# A minibinder on the surface of a DinB-like protein

The surface this binder covers is a patchwork of helix and loop on a DinB-like domain-containing protein from Chloroflexota. Exposed phenylalanine and leucine side chains offer greasy footholds, surrounded by arginines, glutamates and other polar groups. The binder, 67 residues long, meets it with an N-terminal loop and a set of helices.

The target sequence, possibly one domain of a larger protein: MNALDFIRASLTDEEQYFFESIHEITDQELMWQPFNEANNINWIVWHMSRVEDMWFNFFCNKQLELWETNSWYTHFNLPTRDNGFGHTTEQIKAFPKLDFSDLLKYRHEVRNSTLNYLISLQESDLTIVPREQRPEMAISDVFVRILNELFQHIGHINYIRGLFSSK

The starting binder: MKKKRAPFNELDEDDLSVIAEAVLKKNPGASLDELLAEVDRIGRERGYTDDEVRRLRALVRRIFAAR

This is the structural model for those sequences.
């Protein structure tokens, strides 16, 4: 198994665990905060796709994010360049409930774009540094970062749902 | 009033170059005046700062002149 095959398998596995984590999720679950400063699942799912879009479409592939080019920011009435990094408790509380089926459509478009980008790579491309001012971030480093973040957030979703179900 | 995207800092030159190339690619055959008008429109719609718009206009001018 080469590195590209490993990355592809990891993204496939992530997608399976993600959809398991949101199986039969209700609006009450999506908006529930386990405590006052916590993220809710609605915000988490949005954040997951926003950071994938930014890292692969904008950072690596040097194209505008699908959030902008497919007008998702207009559709959701949200800012163009906000992906949730550094959100305060107040910003999280003010974050609107998104139509979840539309949010999953955005996720699907972003994931399709990521997979198409991966298909365009040769293994030797993984050492390319797309942005000179970020020499620590080769394409392989971006994949490691995003896979780690995506699985962590799946863990957060599972934990929030476990808490919701138990009381 | 100038707008900044949260939680990001101001767009750097590399970011602006990506945006400039996208503007030209999406508007093949456009005049320089048309491209600069598009930059101004995008800046308003996307909340770019005045400095970001000025730098983006300069990049578009430079890319256009090199054709």
């Amino acid at each position: 198994m080469n590195a590209l095959d490993f990355i592809r398998a990891s993204l496939t596995d992530e997608e399976q665990y993600f959809f398991e984590s949101i199986h039969e999720i209700t609006d009450q679950e999506l908006m529930w905060q386990p405590f006052n400063e916590a993220n809710n699942i609605n915000w988490i799912v949005w954040h997951m796709s926003r950071v994938e879009d930014m890292w692969f479409n904008f950072f690596c592939n040097k194209q505008l994010e699908l959030w902008e080019t497919n007008s998702w920011y207009t559709h959701f009435n949200l800012p163009t360049r906000d992906n949730g990094f550094g959100h305060t408790t107040e910003q999280i509380k003010a974050f609107p409930k998104l139509d979840f089926s539309d949010l999953l459509k955005y996720r699907h478009e972003v994931r399709n774009s990521t997979l198409n980008y991966l298909i365009s790579l040769q293994e030797s491309d993984l050492t390319i540094v797309p942005r000179e001012q970020r020499p620590e971030m080769a394409i392989s480093d971006v994949f490691v970062r995003i896979l780690n973040e995506l699985f962590q957030h799946i863990g957060h979703i599972n934990y929030i749902r476990g808490l919701f179900s138990s009381k | 009033m100038k707008k900044k995207r949260a939680p990001f800092n101001e767009l750097d030159e590399d970011d602006l170059s990506v945006i400039a190339e996208a503007v030209l690619k999406k508007n093949p055959g456009a005049s320089l005046d048309e491209l600069l008008a598009e930059v101004d429109r995008i800046g308003r719609e996307r909340g770019y700062t005045d400095d970001e718009v000025r730098r983006l206009r300069a990049l578009v001018r430079r890319i256009f002149a090199a054709r």

Every structure and binding effect described here is calculated, and none is measured. Each candidate is compared with the parent sequence, meaning the best design up to that point. Binder residues in this account are numbered 52 or below, and target residues 54 or above.

## Helices 1 and 2

The first candidate, V18I, is predicted to bind worse. Binder Val18 sits in helix 1, nestled against target Phe58, Lys62 and Gln63. Isoleucine adds just one carbon, yet the candidate has no reliable modelled placement on the target. The space may be too snug for anything longer, and valine stays.

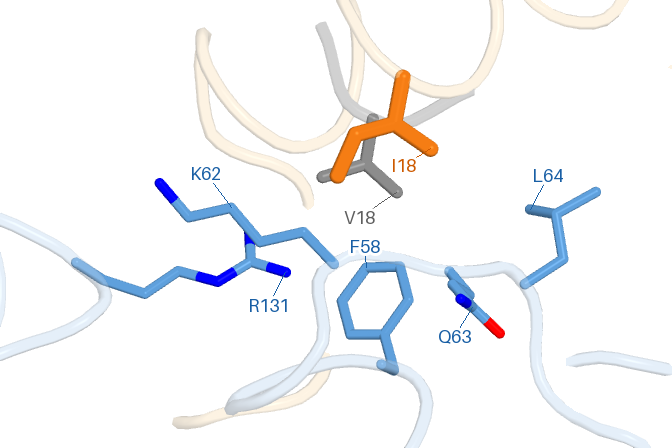
V18I beside target Phe58, Lys62 and Gln63, with the old side chain gray, the new one orange and target residues blue. The close-ups each come from a single predicted structure, whose polar contacts are dashed; the discussion ignores those that don't recur across predictions.

R46Y is predicted to be harmless, with no real gain either. Arg46, at the end of the binder's helix 2, forms a salt bridge with target Glu68 and a backbone hydrogen bond to Thr80. Tyrosine gives up the bridge, keeps the backbone bond and adds contact with target Tyr73. The binder shifts, its Ile19 reaching Phe58 while Val18 leaves Gln63 and Ala22 leaves Leu64. Gains and losses may cancel, and the parent sequence stands.

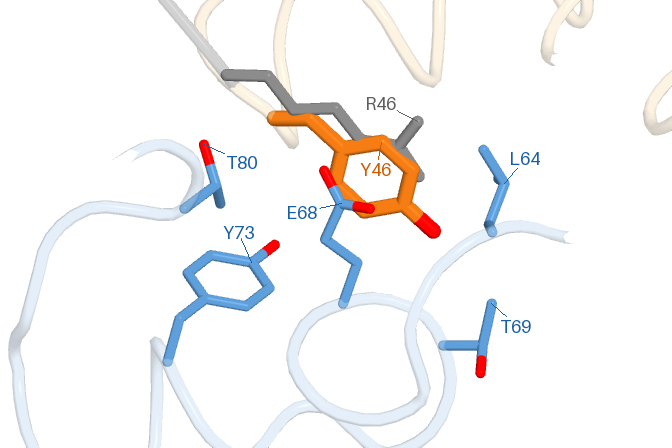
R46Y with target Glu68, Tyr73 and Thr80.

For L11Q/D14E/R46A, the predicted effect is strongly negative. Binder Leu11 only grazes target Arg81, but Asp14 pairs with Arg131 and Arg46 with Glu68. Alanine cannot make the latter salt bridge, while glutamate lengthens the partner in the former. No dependable complex emerges, and the blame cannot be divided among the changes.

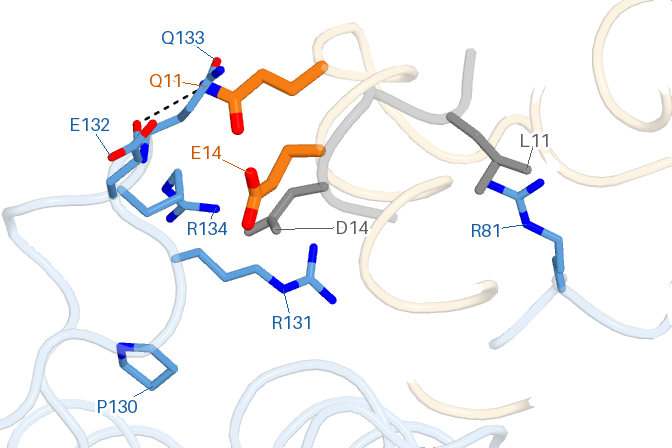
D14E and L11Q near target Arg81, Arg131 and Gln133.

R5A/D12M/I19L/A22E is predicted to bind much worse. The binder's loop residues Arg5 and Asp12 have little to do with the target, whereas Ile19 and Ala22 both rest on its Leu64. Reshaping one and charging the other could spoil that greasy contact, though the binder's position is too uncertain to tell.

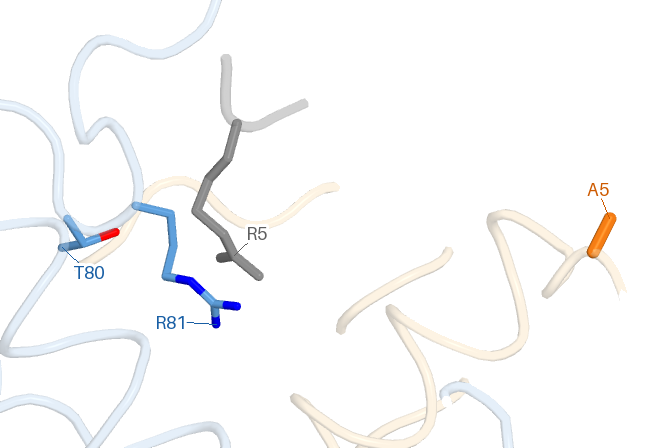
R5A near target Thr80 and Arg81, with the candidate laid onto the parent's pose.

## Around target Glu68 and Thr80

R46H is predicted to stabilize the complex. Histidine trades the salt bridge for hydrogen bonds to target Glu68 and Thr80, and lies against Tyr73. As the binder resettles, its Gly47 makes a backbone hydrogen bond to target Arg81, and its Tyr48 leans on the same residue. Tyrosine also reached Tyr73 without a net benefit, so histidine's advantage may lie in a compact, hydrogen-bonding ring that lets the next loop approach. This becomes the parent sequence.

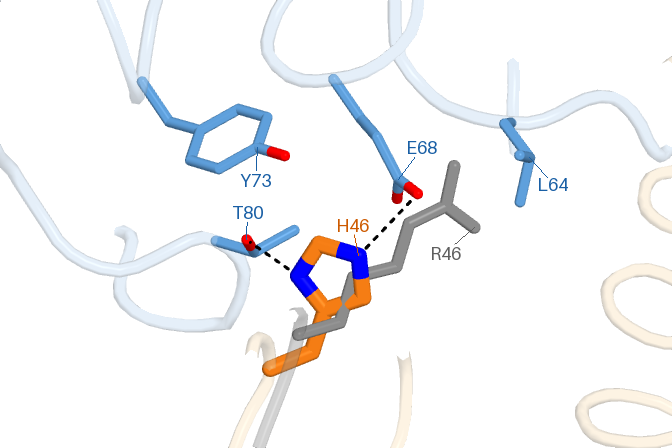
R46H among target Glu68, Tyr73 and Thr80.

D14M/E45D/G47A is predicted to be very harmful, and yields no trustworthy binding geometry. Methionine removes the binder's negative charge beside target Arg131, and aspartate shortens the side chain that hydrogen bonds to Tyr73. Alanine restricts the backbone just where Gly47 bonds to Arg81. Any of these could be responsible.

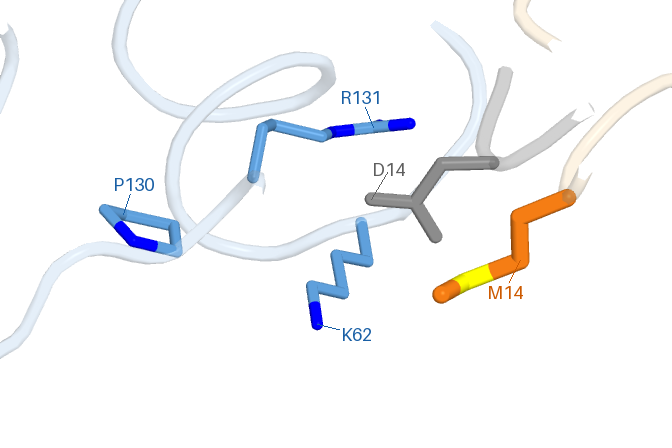
D14M next to target Lys62, Pro130 and Arg131.

With I42R, the predicted effect is positive. Ile42, in the binder's helix 2, has no lasting contact with the target, while arginine reaches Glu68 and forms a salt bridge. The binder adjusts, bringing its Ile19 onto target Phe58 and drawing His46 off Tyr73. Giving the carboxylate a polar partner from this position probably explains the gain, and the change is kept.

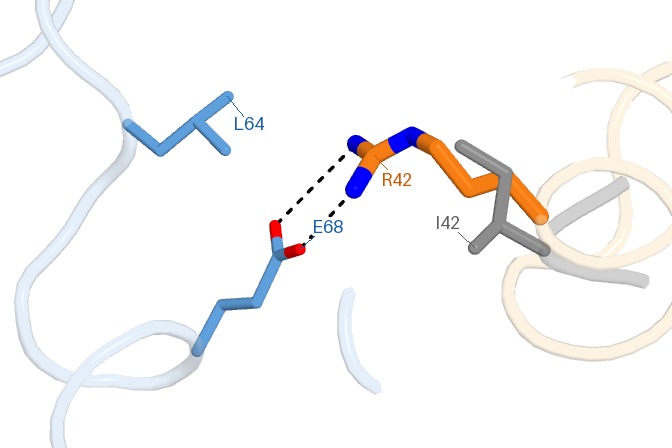
I42R with target Leu64 and Glu68.

## The N-terminal loop and helix 1

P7L/F8W/R42Y is predicted to bind better. In the current parent's model, binder Pro7 touches target Arg134, and Phe8 lies on Met54 and Trp55. Leu7 now covers Met54 and Phe58, while Trp8 spans Phe58, Glu65 and Arg81, hydrogen bonding to Glu65 and, through backbone, to Arg81. Tryptophan suits such a mixed surface, since its broad ring carries a hydrogen-bond donor.

Binder Tyr42 holds Glu68 by a hydrogen bond in place of the salt bridge. Elsewhere, Asp14 gains bonds to the target backbone at Glu132 and Gln133, and His46 moves from Glu68 to Tyr73. No single change can claim the credit, and all three go forward.

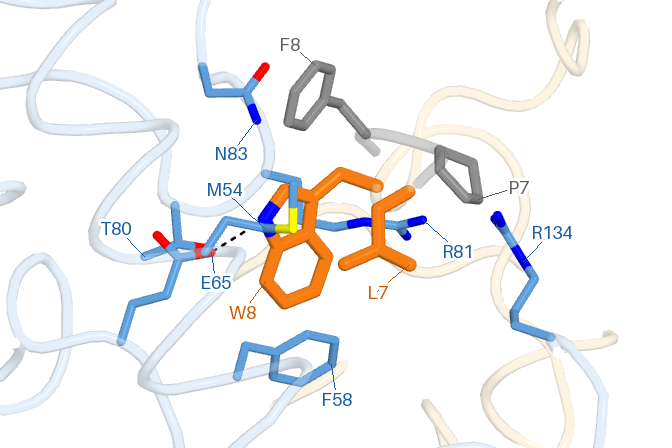
F8W and P7L by target Met54, Phe58, Glu65 and Arg81, with the old binder laid onto the new pose.

L7G/L11K/D14L/E52D is predicted to destabilize the complex severely, leaving no credible docked arrangement. Glycine strips away the side chain covering target Met54 and Phe58, and Leu14 has no polar group for the backbone of Glu132 and Gln133. Around target Arg81, Lys11 introduces a like charge, and Asp52 shortens a salt-bridge partner in the binder's helix 3. Each is a plausible liability.

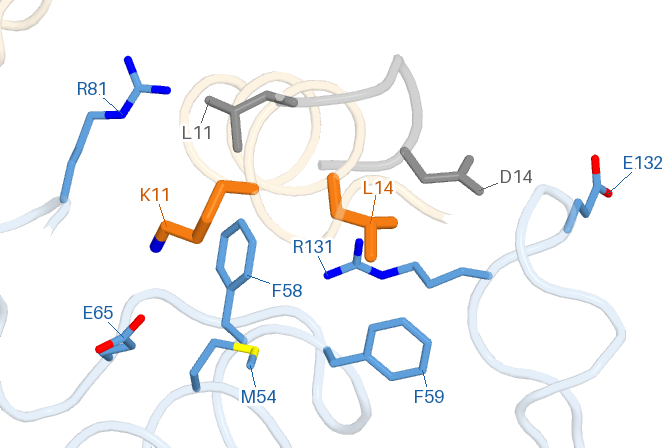
D14L and L11K near target Arg81, Arg131 and Glu132, with the candidate laid onto the parent's pose.

The predicted effect of V18H is sharply negative. A larger, polar ring replaces the valine tucked against target Phe58, Lys62 and Gln63, and the binder can no longer be placed with assurance. Together with the isoleucine result, this suggests a site with room only for a small side chain.

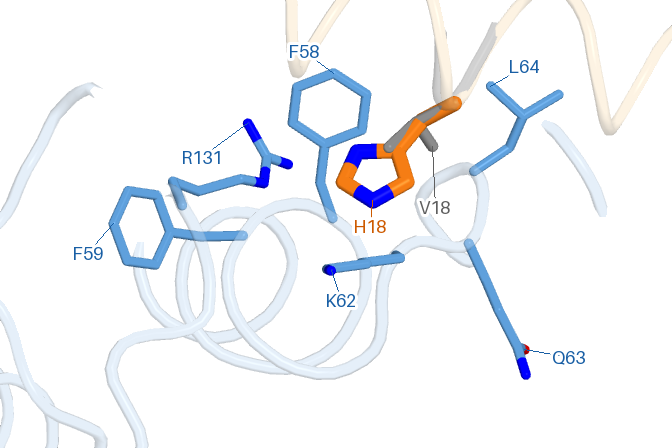
V18H against target Phe58, Lys62 and Gln63, with the candidate laid onto the parent's pose.

R5I/D12N/D14N/E45N is predicted to bind far worse. Ile5 removes a like-charge encounter with target Arg134, and Asn12 gains a hydrogen bond to Gln133. However, Asn14 loses both Arg131 and the bonds to the target backbone, Asn45 lets go of Tyr73, and binder Leu7 slips off Phe58. Those losses seem to outweigh the gains: an amide resembles a carboxylate in shape but lacks its charge.

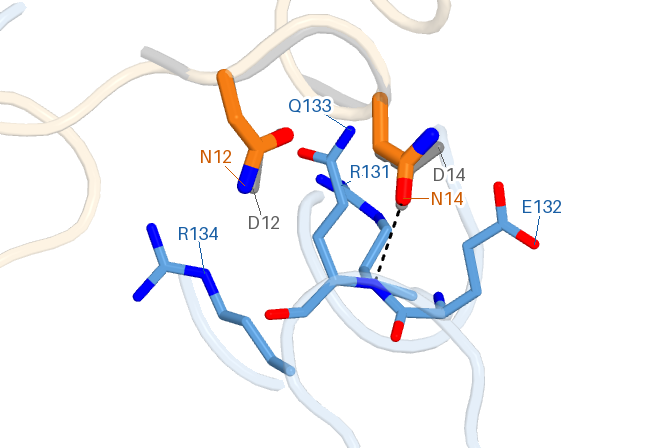
D14N and D12N along target Arg131, Glu132, Gln133 and Arg134.

## From target Leu64 to Arg81

E13R/V18I/E45D/E52Q is predicted to be highly harmful, with no settled position for the binder. It reverses a peripheral charge near target Gln133, shortens the partner of Tyr73 and neutralizes the partner of Arg81. It also repeats V18I, which was unfavorable by itself in an earlier parent and may contribute here.

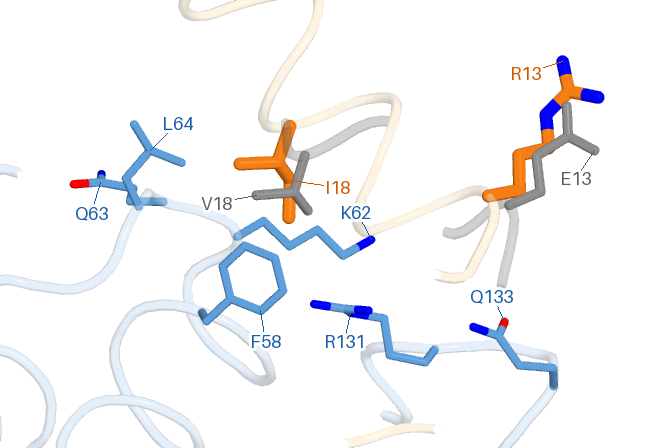
V18I and E13R with target Phe58, Lys62, Gln63 and Gln133.

For A22R/H46K/Y48F, the predicted effect is heavily negative. Arginine puts a long, charged chain where binder Ala22 meets target Leu64. Lysine replaces the ring lying on Tyr73 and Thr80, and phenylalanine drops a hydroxyl from the ring beside Arg81. The modelled complex is too doubtful to show which matters most.

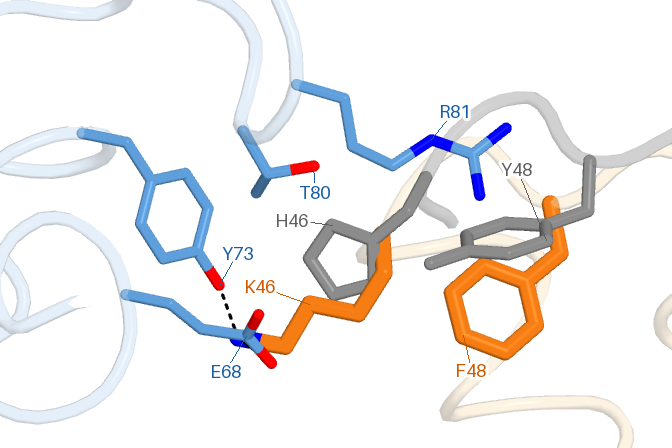
H46K and Y48F near target Glu68, Tyr73, Thr80 and Arg81.

E52Y is predicted to destabilize the complex. Binder Glu52 forms a salt bridge with target Arg81, and tyrosine finds no stable contact in its place. The binder also moves, so that its Leu7 leaves Met54 and Phe58 and its Trp8 loses the bond to Glu65. This single change suggests that the bridge helps hold the wider interface in register, and glutamate remains.

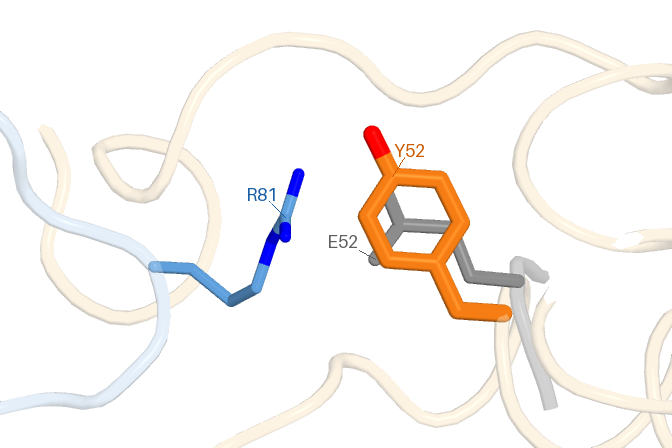
E52Y facing target Arg81.

## The aromatic patch and its polar rim

R5W/A6S/L7P/D14E is predicted to be helpful. Binder Arg5 sits uncomfortably close to the positive charge of target Arg134, whereas tryptophan spreads across Met54, Trp55, Phe59 and Arg134 itself. Ser6 keeps the contact with Phe85, and the restored Pro7 covers Met54 and Phe58 as leucine did. Glu14 retains the bonds to the target backbone and lies along Arg131, Glu132 and Gln133, although it nears the like charge of Glu132. Binder Trp8 loses its bond to Glu65.

Burying Trp5 is an appealing explanation, but it is not tested alone. D14E also appeared in an unfavorable combination earlier, which shows how little a group's outcome says about one member. All four changes enter the parent sequence.

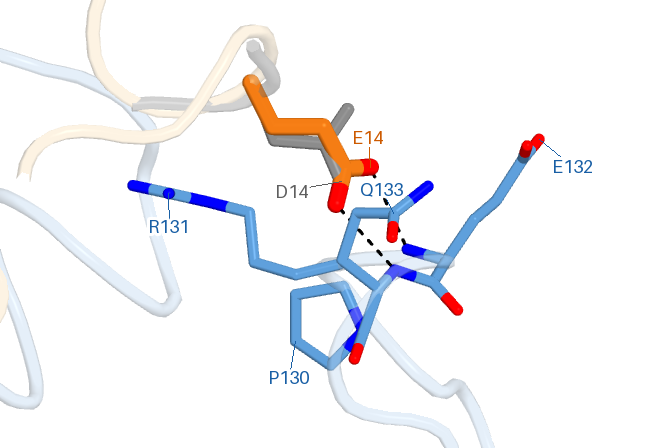
D14E alongside target Pro130, Arg131, Glu132 and Gln133.

W5R/W8L/E14D/H46K is predicted to bind much worse. Arg5 abandons the aromatic patch and merely brushes target Arg145. Leu8 touches only Met54, giving up Phe58, Glu65 and Arg81, and binder Pro7 also loses Phe58. Asp14 keeps its bond to the backbone of Gln133 but not Glu132. Lys46 gains a salt bridge with Glu68 and a hydrogen bond to Tyr73, which apparently cannot make up for the surface left uncovered by the two tryptophans.

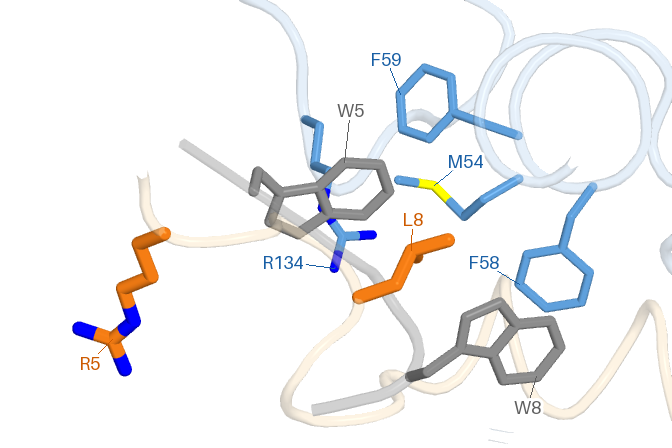
W8L and W5R near target Met54, Phe58, Phe59 and Arg134, with the old binder laid onto the new pose.

D15E/A22E/K26R/Y48W is predicted to destabilize the complex greatly. Locally, little looks amiss: Glu15 keeps target Phe58 and Arg131 and adds a salt bridge to Lys62, Glu22 still meets Leu64, Arg26 stays peripheral, and Trp48 rests on Arg81. The binder moves, making some new contacts while its Trp5 loses Met54, Leu11 loses Arg81 and Glu14 loses Arg131. A charge beside leucine may be costly, but the contacts do not explain so large a drop.

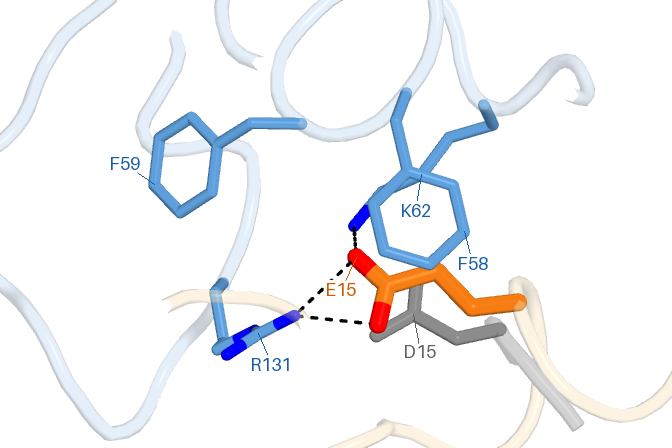
D15E with target Phe58, Lys62 and Arg131, with the old binder laid onto the new pose.

With E45L/H46N/E52Q, the predicted effect is strongly negative. Leu45 cannot hydrogen bond to target Tyr73, and Asn46 keeps Thr80 but loses Tyr73. Neutral Gln52 no longer holds Arg81. Binder Leu11 and Gly47 also release Arg81 and Lys4 leaves Phe85, though Trp8 picks up Met54. Loosening the grip on both Tyr73 and Arg81 is a likely cause.

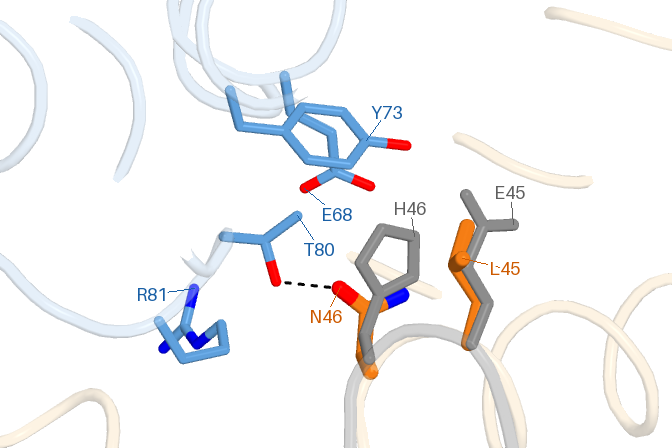
H46N and E45L beside target Glu68, Tyr73, Thr80 and Arg81.

## What this target wants

The best design is the R5W/A6S/L7P/D14E candidate, which differs from the start by R5W/A6S/F8W/D14E/I42Y/R46H. It is predicted to bind far better than the starting binder, and its interface is modelled with confidence.

Its sequence: MKKKWSPWNELDEEDLSVIAEAVLKKNPGASLDELLAEVDRYGREHGYTDDEVRRLRALVRRIFAAR

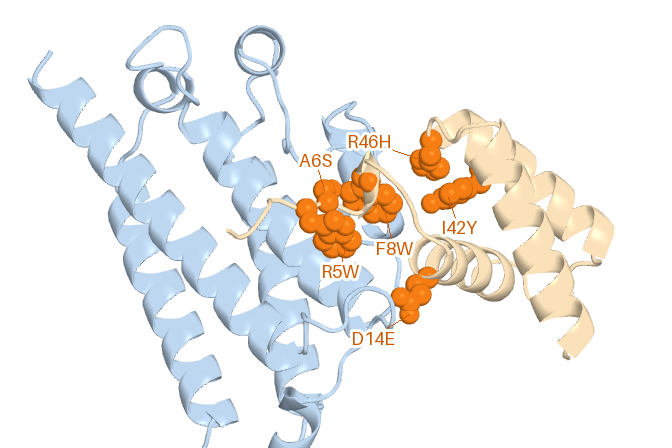
The whole final complex, with the target pale blue, the binder pale orange and side chains that differ from the start as orange spheres.

The predictions favor broad nonpolar cover for target Met54, Trp55, Phe58 and Phe59, supplied by tryptophans at binder positions 5 and 8 with proline or leucine at 7. These arrived in combinations, so their individual worth is uncertain. Helix 1 fits more tightly, with small Val18 against Phe58, Lys62 and Gln63, Ile19 on Phe58, and Ala22 on Leu64.

Around the rim, they favor acids at binder positions 14 and 15 for the target's Arg131 loop, and glutamate at 52 for Arg81, supported by Gly47 and Tyr48. Helix 2 does well with arginine or tyrosine at 42 for target Glu68, glutamate at 45 for Tyr73, and histidine at 46 for Tyr73 and Thr80.

The clearest things to avoid are enlarging Val18 and giving up the Glu52 salt bridge. More tentatively, the predictions disfavor removing the tryptophans, neutralizing position 14, altering Glu45 or placing a charge at 22. An extra salt bridge offers no guarantee of better predicted binding if the binder loses its fit elsewhere.